# Fitting a minibinder to Mediator subunit 15a

The surface to be covered is mostly helical, a mix of hydrophobic and charged side chains. It belongs to mediator of RNA polymerase II transcription subunit 15a, isoform X1, from Tarenaya hassleriana.

Target sequence, possibly a single domain: MVWRPPVLDRARDDDHNWRVRLPPGSRLTIVTRIAETIDRCISFSVPVNELRRIAARFEERVYRNAVDQIDYLRIIATRMVIMETKYLSSADSCAPSKS

Starting binder, 86 residues: MDEIVREIERVFYRFVERALPRIKSPRGRERLRRLAREILREFEEVAAAARGRRSGPSAERKFFRVFFRFFEFKAILRREIARSQQ

This is the structural model for those sequences.
Amino acid sequence: MVWRPPVLDRARDDDHNWRVRLPPGSRLTIVTRIAETIDRCISFSVPVNELRRIAARFEERVYRNAVDQIDYLRIIATRMVIMETKYLSSADSCAPSKS
Amino acid sequence: MDEIVREIERVFYRFVERALPRIKSPRGRERLRRLAREILREFEEVAAAARGRRSGPSAERKFFRVFFRFFEFKAILRREIARSQQ
Repeated sequence: MVWRPPVLDRARDDDHNWRVRLPPGSRLTIVTRIAETIDRCISFSVPVNELRRIAARFEERVYRNAVDQIDYLRIIATRMVIMETKYLSSADSCAPSKS
Repeated sequence: MDEIVREIERVFYRFVERALPRIKSPRGRERLRRLAREILREFEEVAAAARGRRSGPSAERKFFRVFFRFFEFKAILRREIARSQQ
């Protein structure tokens, strides 16, 4: 319904119970996995703390905007699968792209 | 919503098909193929539960499990590919 307005500024919505139900430490684990995926999918070296910051910003944005846990995990899973698929496609051609 | 889920399944199948030939061990390939089918089946179950409305705590638990199994699969796959290139 219209109740999915952008959680622009504050993550204080009508129902944030799914966030409390996340297992302790799971968000950090997910951020770590995102950072590892990014690292494998880029052709240049980036310091680990920068990868973590990039991953953490992406994760936080999804966390704030998701309407429930499935939505949160689905968005993250989709991005990870797409990145990994592209990585495998380029892995045998040794990262020739201009990025 | 259902279109997003189907697209994830399609992308995951393609990922697996691209990855399996890089594994030299027939046993390793069969193990990963079986695991991939299990993960997709669990993913379909969660997608069906979400279709009706917002998911409840039970569906959330299942999806959370499937999500982490996906990462476990990718770690196993990485290890097997590395072994095959040795």

Every structure and binding effect here is computed, not measured. Each candidate mutates the parent, meaning the best binder so far.

## Arg18Glu

Does Arg18Glu weaken or strengthen binding?

Prediction: Neither; it is about steady. Reversing this charge in the binder's first helix leaves it, like the parent, without a reliable placement on the target. The parent stays.

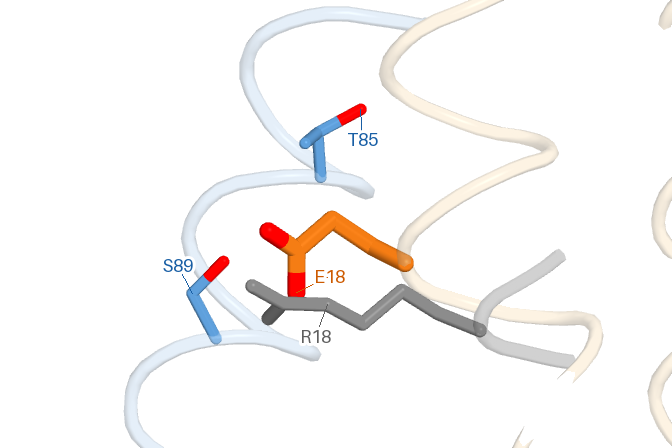
Arg18Glu with target Thr85 and Ser89; close-ups show the old side chain in gray, the new in orange and target residues in blue. The close-ups each come from a single predicted structure, whose polar contacts are dashed; the text counts only contacts that most of the models share.

## Ser55Trp

Would the Ser55Trp candidate outcompete the parent?

Prediction: No, plausibly it would lose. A small polar residue in a binder loop becomes a bulky aromatic, but neither version docks convincingly, so contacts offer no explanation.

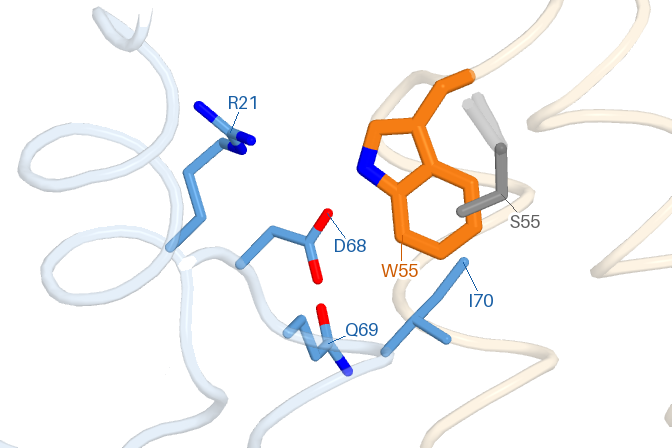
Ser55Trp with target Arg21, Asp68, Gln69 and Ile70.

## Phe12Ala

How does predicted affinity change with Phe12Ala?

Prediction: It falls. Removing a ring from the binder's first helix may cost hydrophobic packing, though the docking remains uncertain.

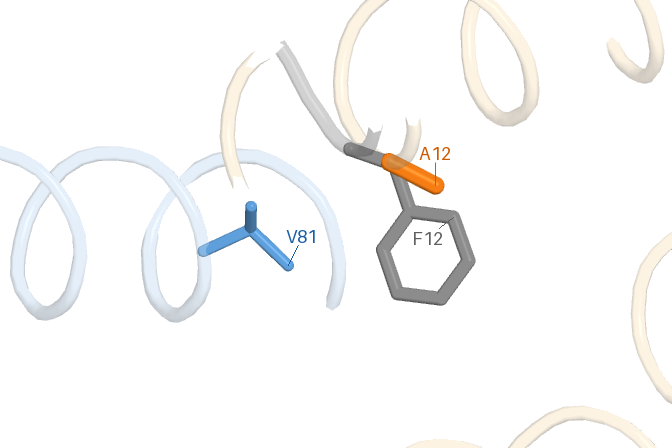
Phe12Ala with target Val81.

## Glu60Tyr

What does Glu60Tyr do to binding?

Prediction: It weakens binding. The binder's third helix loses a negative charge, which may suit this arginine-rich target, but no dependable structure confirms that here.

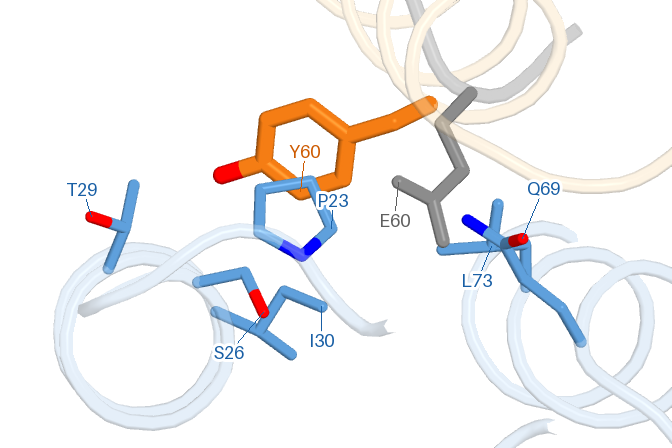
Glu60Tyr, with the old binder overlaid on the new pose, and target Pro23, Ser26 and Leu73.

## Ile8Asn

Does Ile8Asn weaken or strengthen binding?

Prediction: It weakens it. Asparagine is polar and a poor helix former, so it may unsettle the binder's first helix. The interface remains undefined.

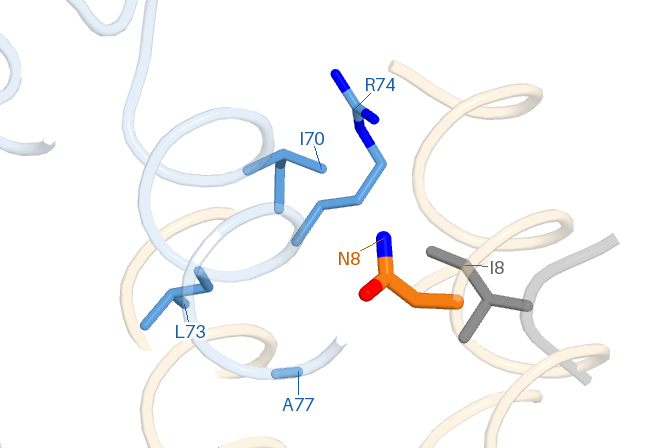
Ile8Asn, with the old binder overlaid on the new pose, and target Ile70, Leu73 and Arg74.

## Ile4Val, Phe15Leu and Phe67Val

Would a candidate with these mutations outcompete the parent?

Prediction: No, it would probably lose. Hydrophobic side chains shrink in the binder's first and third helices. They change together, without a trustworthy pose, so none can take the blame alone.

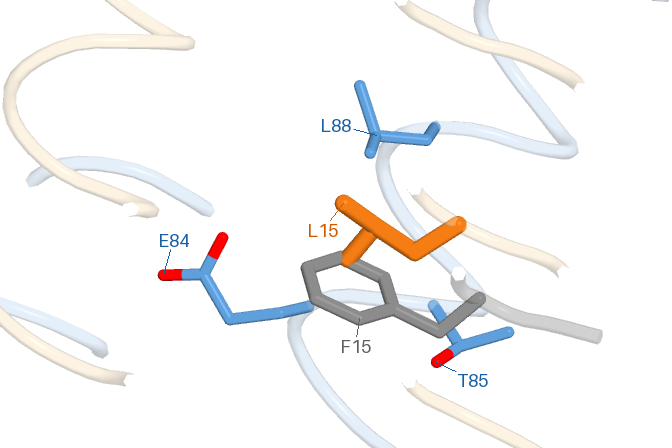
Phe15Leu with target Glu84, Thr85 and Leu88.

## Arg18His, Arg54Ser, Glu60Leu and Lys74Tyr

How does predicted affinity respond to this set?

Prediction: It falls. Charges disappear from the binder's first helix, a loop and the third helix, and no clear interface emerges to explain the loss.

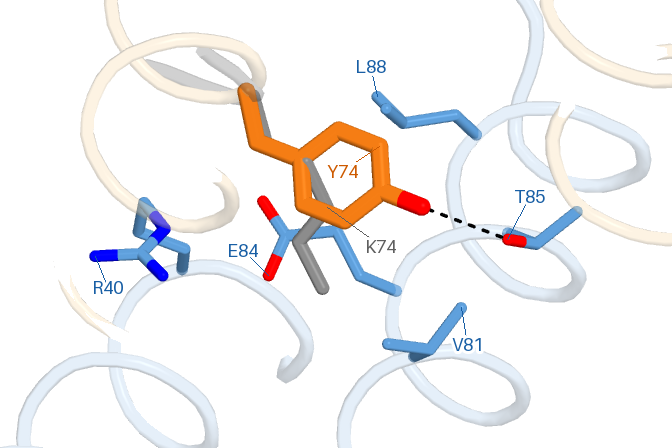
Lys74Tyr, with the old binder overlaid on the new pose, and target Arg40, Val81 and Glu84.

## Ile4Gly

What does Ile4Gly do to binding?

Prediction: It weakens binding. Flexible glycine may fray the start of the binder's first helix; its position on the target is unresolved.

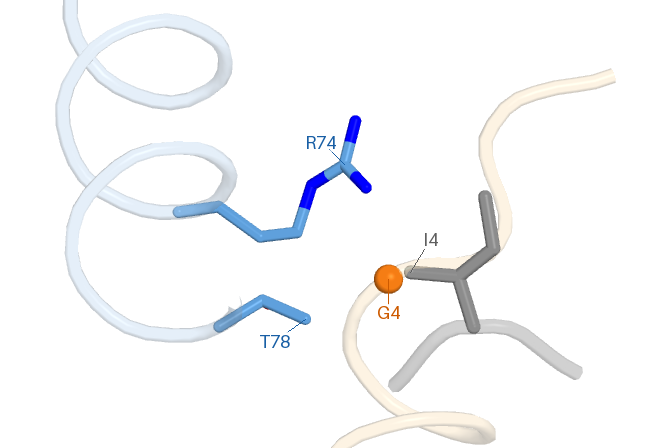
Ile4Gly with target Arg74 and Thr78.

## Ile8Glu, Val46Ile, Phe64Tyr and Phe68Arg

Do these mutations weaken or strengthen binding?

Prediction: They weaken it. All three binder helices change, and two hydrophobic residues become charged. Packing may suffer, but the docking is too uncertain to say where.

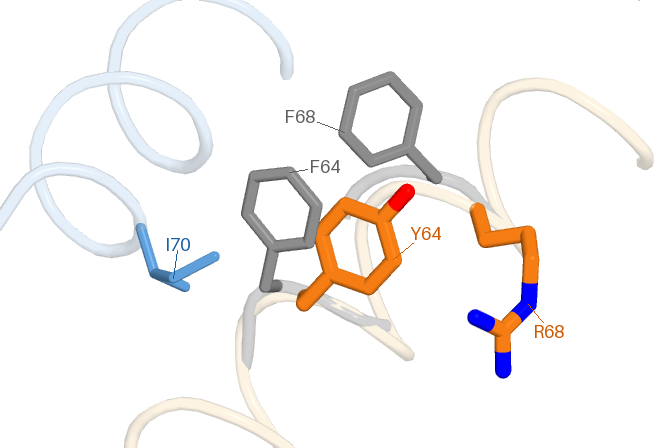
Phe64Tyr and Phe68Arg, with the old binder overlaid on the new pose, and target Ile70.

## Ile4Glu, Glu60Ser and Arg78Glu

Would this combination outcompete the parent?

Prediction: No, plausibly it would lose. These changes in the first and third helices make the binder less positive overall without settling it on the target.

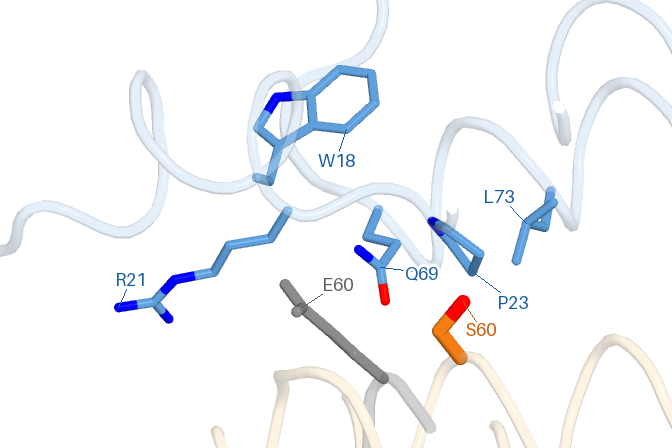
Glu60Ser with target Trp18, Arg21 and Gln69.

## Glu60Leu

How does predicted affinity change with Glu60Leu alone?

Prediction: It falls. Leucine, like tyrosine, does worse than glutamate at this third-helix position, suggesting that the charge matters, although no reliable contacts show why. The starting design is still the parent.

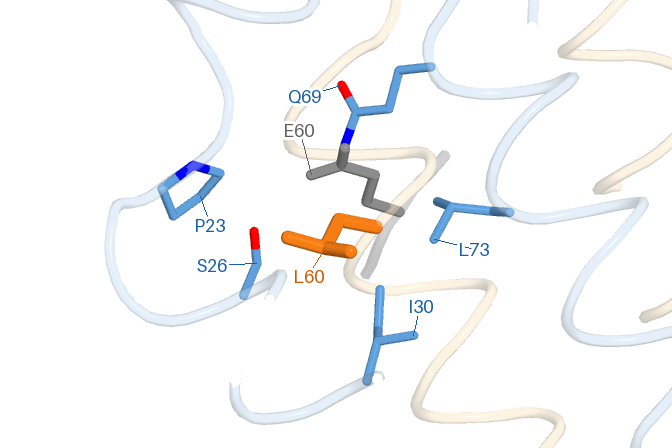
Glu60Leu, with the old binder overlaid on the new pose, and target Pro23, Gln69 and Leu73.

## Lys74Gln

What does Lys74Gln do to binding?

Prediction: It strengthens binding greatly. The previously unplaced binder now docks clearly, with Gln74 in its third helix lying against target Glu84 and hydrogen bonding to it.

Lysine could also pair with glutamate, so that bond is probably only part of the explanation. A neutral amide may keep a polar contact while avoiding repulsion from the target's arginines. Tyrosine, also neutral, was bulkier and came with other mutations. Gln74 is carried forward.

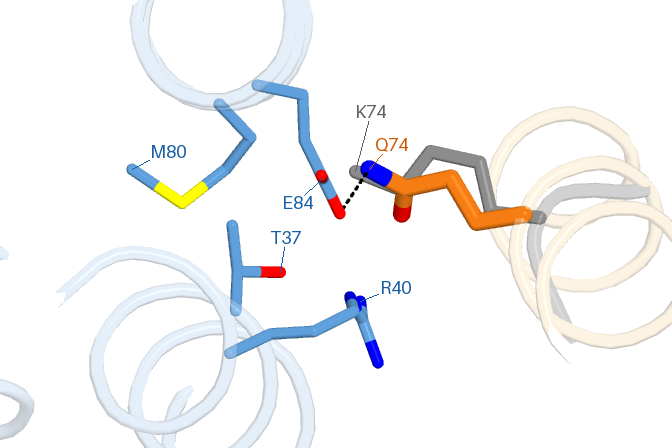
Lys74Gln with target Thr37, Arg40, Met80 and Glu84.

## Arg78His

Does Arg78His weaken or strengthen binding?

Prediction: It strengthens it. Arg78, in the binder's third helix, pressed against target Arg40, bringing like charges together. Histidine touches and hydrogen bonds to both Arg40 and Glu84 of the target. Being shorter and mostly neutral, it plausibly relieves the repulsion. The earlier Arg78Glu is no clean comparison, having come with other mutations in a different parent. His78 is kept.

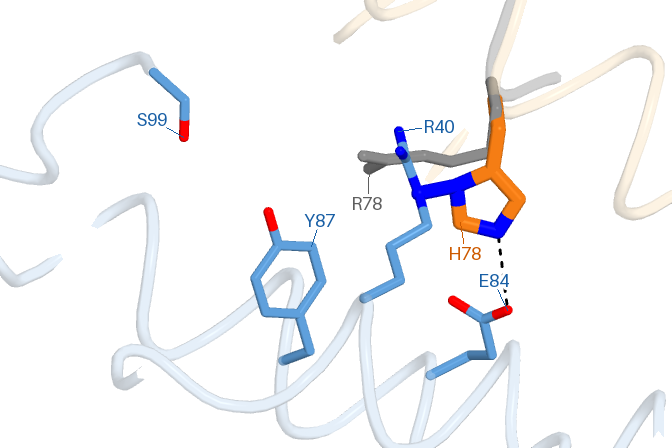
Arg78His with target Arg40, Glu84 and Tyr87.

## Glu7Ile, Arg18Lys, Phe67Trp and Phe70Leu

Would this candidate outcompete the parent?

Prediction: No, plausibly it would lose by a wide margin. The well-defined docking disappears. In the parent's first helix, Glu7 forms a salt bridge with target Arg74, while Arg18 rests on target Leu88 and hydrogen bonds to Ser89. In its third helix, Phe67 sits against target Ile30, Leu73, Ile76 and Ala77, and Phe70 grazes that alanine.

Isoleucine cannot keep the salt bridge, and tryptophan may overcrowd the hydrophobic patch, but neither cause is isolated. The parent stays.

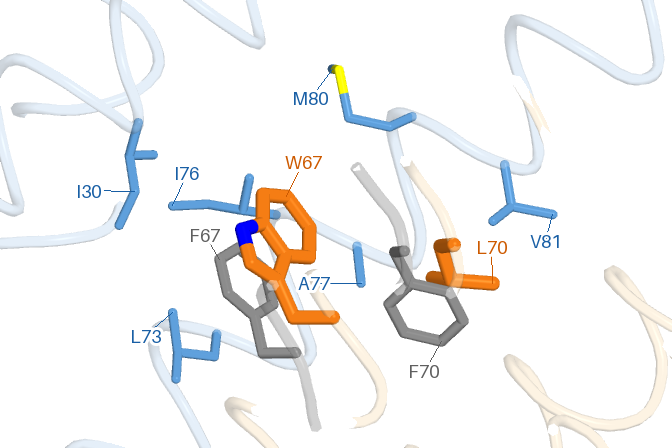
Phe67Trp and Phe70Leu with target Ile30, Leu73, Ala77 and Met80.

## Ile4Val, Phe15Leu and Arg65Ala

How does predicted affinity change with this trio?

Prediction: It rises. In the binder's first helix, Val4 keeps isoleucine's contacts with target Ile70 and Arg74. Leu15 retains target Val81 and Glu84 but trades Leu88 for Thr85, and the binder's unchanged Val11 now reaches target Ile82. Position 65, in the third helix, has no lasting target contact before or after.

Smaller side chains may let the first helix settle closer, though no single mutation earns the credit. All three are kept.

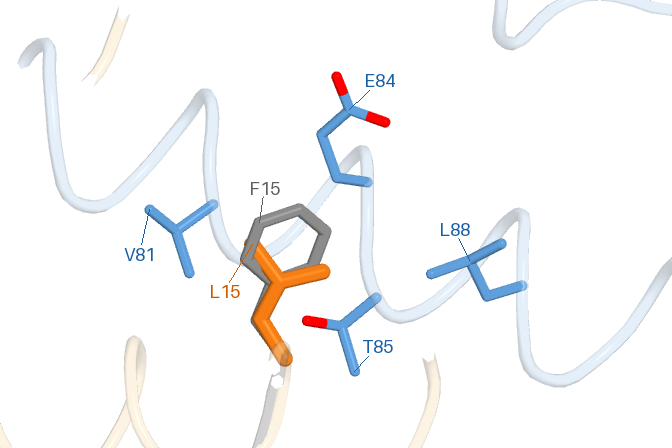
Phe15Leu with target Val81, Glu84, Thr85 and Leu88.

## Val11Leu, Phe12Leu, Phe67Val and Phe70Gln

What do these mutations do to binding?

Prediction: They strengthen it greatly. In the binder's first helix, Leu11 adds target Thr78 to valine's contacts with Val81 and Ile82. Leu12 nestles against target Val81, which phenylalanine only brushed. In the third helix, Val67 keeps target Leu73 and Ala77 but gives up Ile30 and Ile76. Where Phe70 lay on target Met80 and Val81, Gln70 touches Ala77 and Val81 and hydrogen bonds to the Ala77 backbone.

Elsewhere, binder Phe63 gains target Arg74, binder Phe71 gains target Ile76, and binder Gln74 bonds to the target's Met80 backbone. Binder Pro57 leaves target Arg21, and binder Gln74 and His78 lose hydrogen bonds to target Thr37 and Arg40, respectively.

Shedding rings may let both helices fit better, but the gain belongs to the set, which is kept. Ile4Val, Phe15Leu and Phe67Val lost together in the starting design, yet all are now present, so their value seems to depend on context.

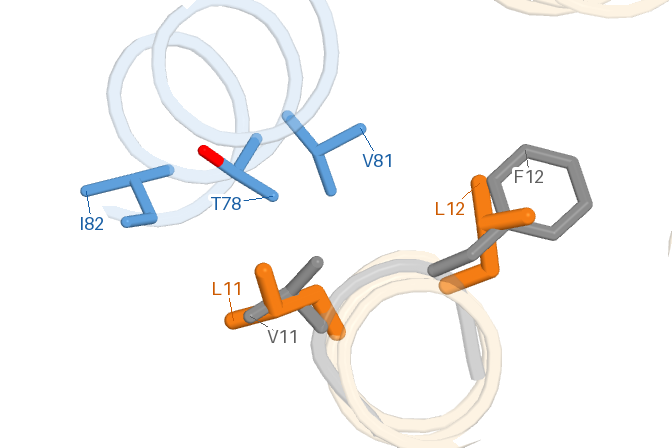
Val11Leu and Phe12Leu with target Thr78, Val81 and Ile82.

## What this target wants

That last candidate is the best overall, with a confidently modelled interface and far stronger predicted binding than the start.

Final sequence: MDEVVREIERLLYRLVERALPRIKSPRGRERLRRLAREILREFEEVAAAARGRRSGPSAERKFFAVVFRQFEFQAILHREIARSQQ

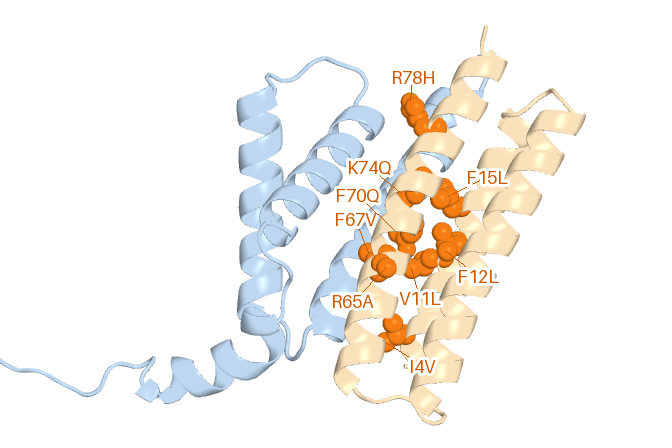
The final complex, with the target pale blue, the binder pale orange and side chains that differ from the start as orange spheres.

The predictions favor aliphatic side chains at binder positions 4, 11, 12, 15 and 67, along the target helix from Ile70 to Thr85. Aromatics remain at binder positions 63, 64, 68 and 71, together covering target Ile30, Leu73, Ile76 and Met80.

They also favor neutral polar residues in the binder's third helix: glutamine at 74, the clearest single gain, for target Glu84 and the Met80 backbone; glutamine at 70 for the target's Ala77 backbone; and histidine at 78 beside target Arg40. Binder Glu7 and Glu60 supply salt bridges to target Arg74 and Arg21, respectively, while binder Arg18 and Arg22 hydrogen bond to target Ser89 and the Leu88 backbone.

The predictions argue against positive charge at binder positions 74 and 78, against replacing Glu60, and against glycine at 4, asparagine at 8 or alanine at 12. More tentatively, they discourage losing Glu7 or enlarging residue 67.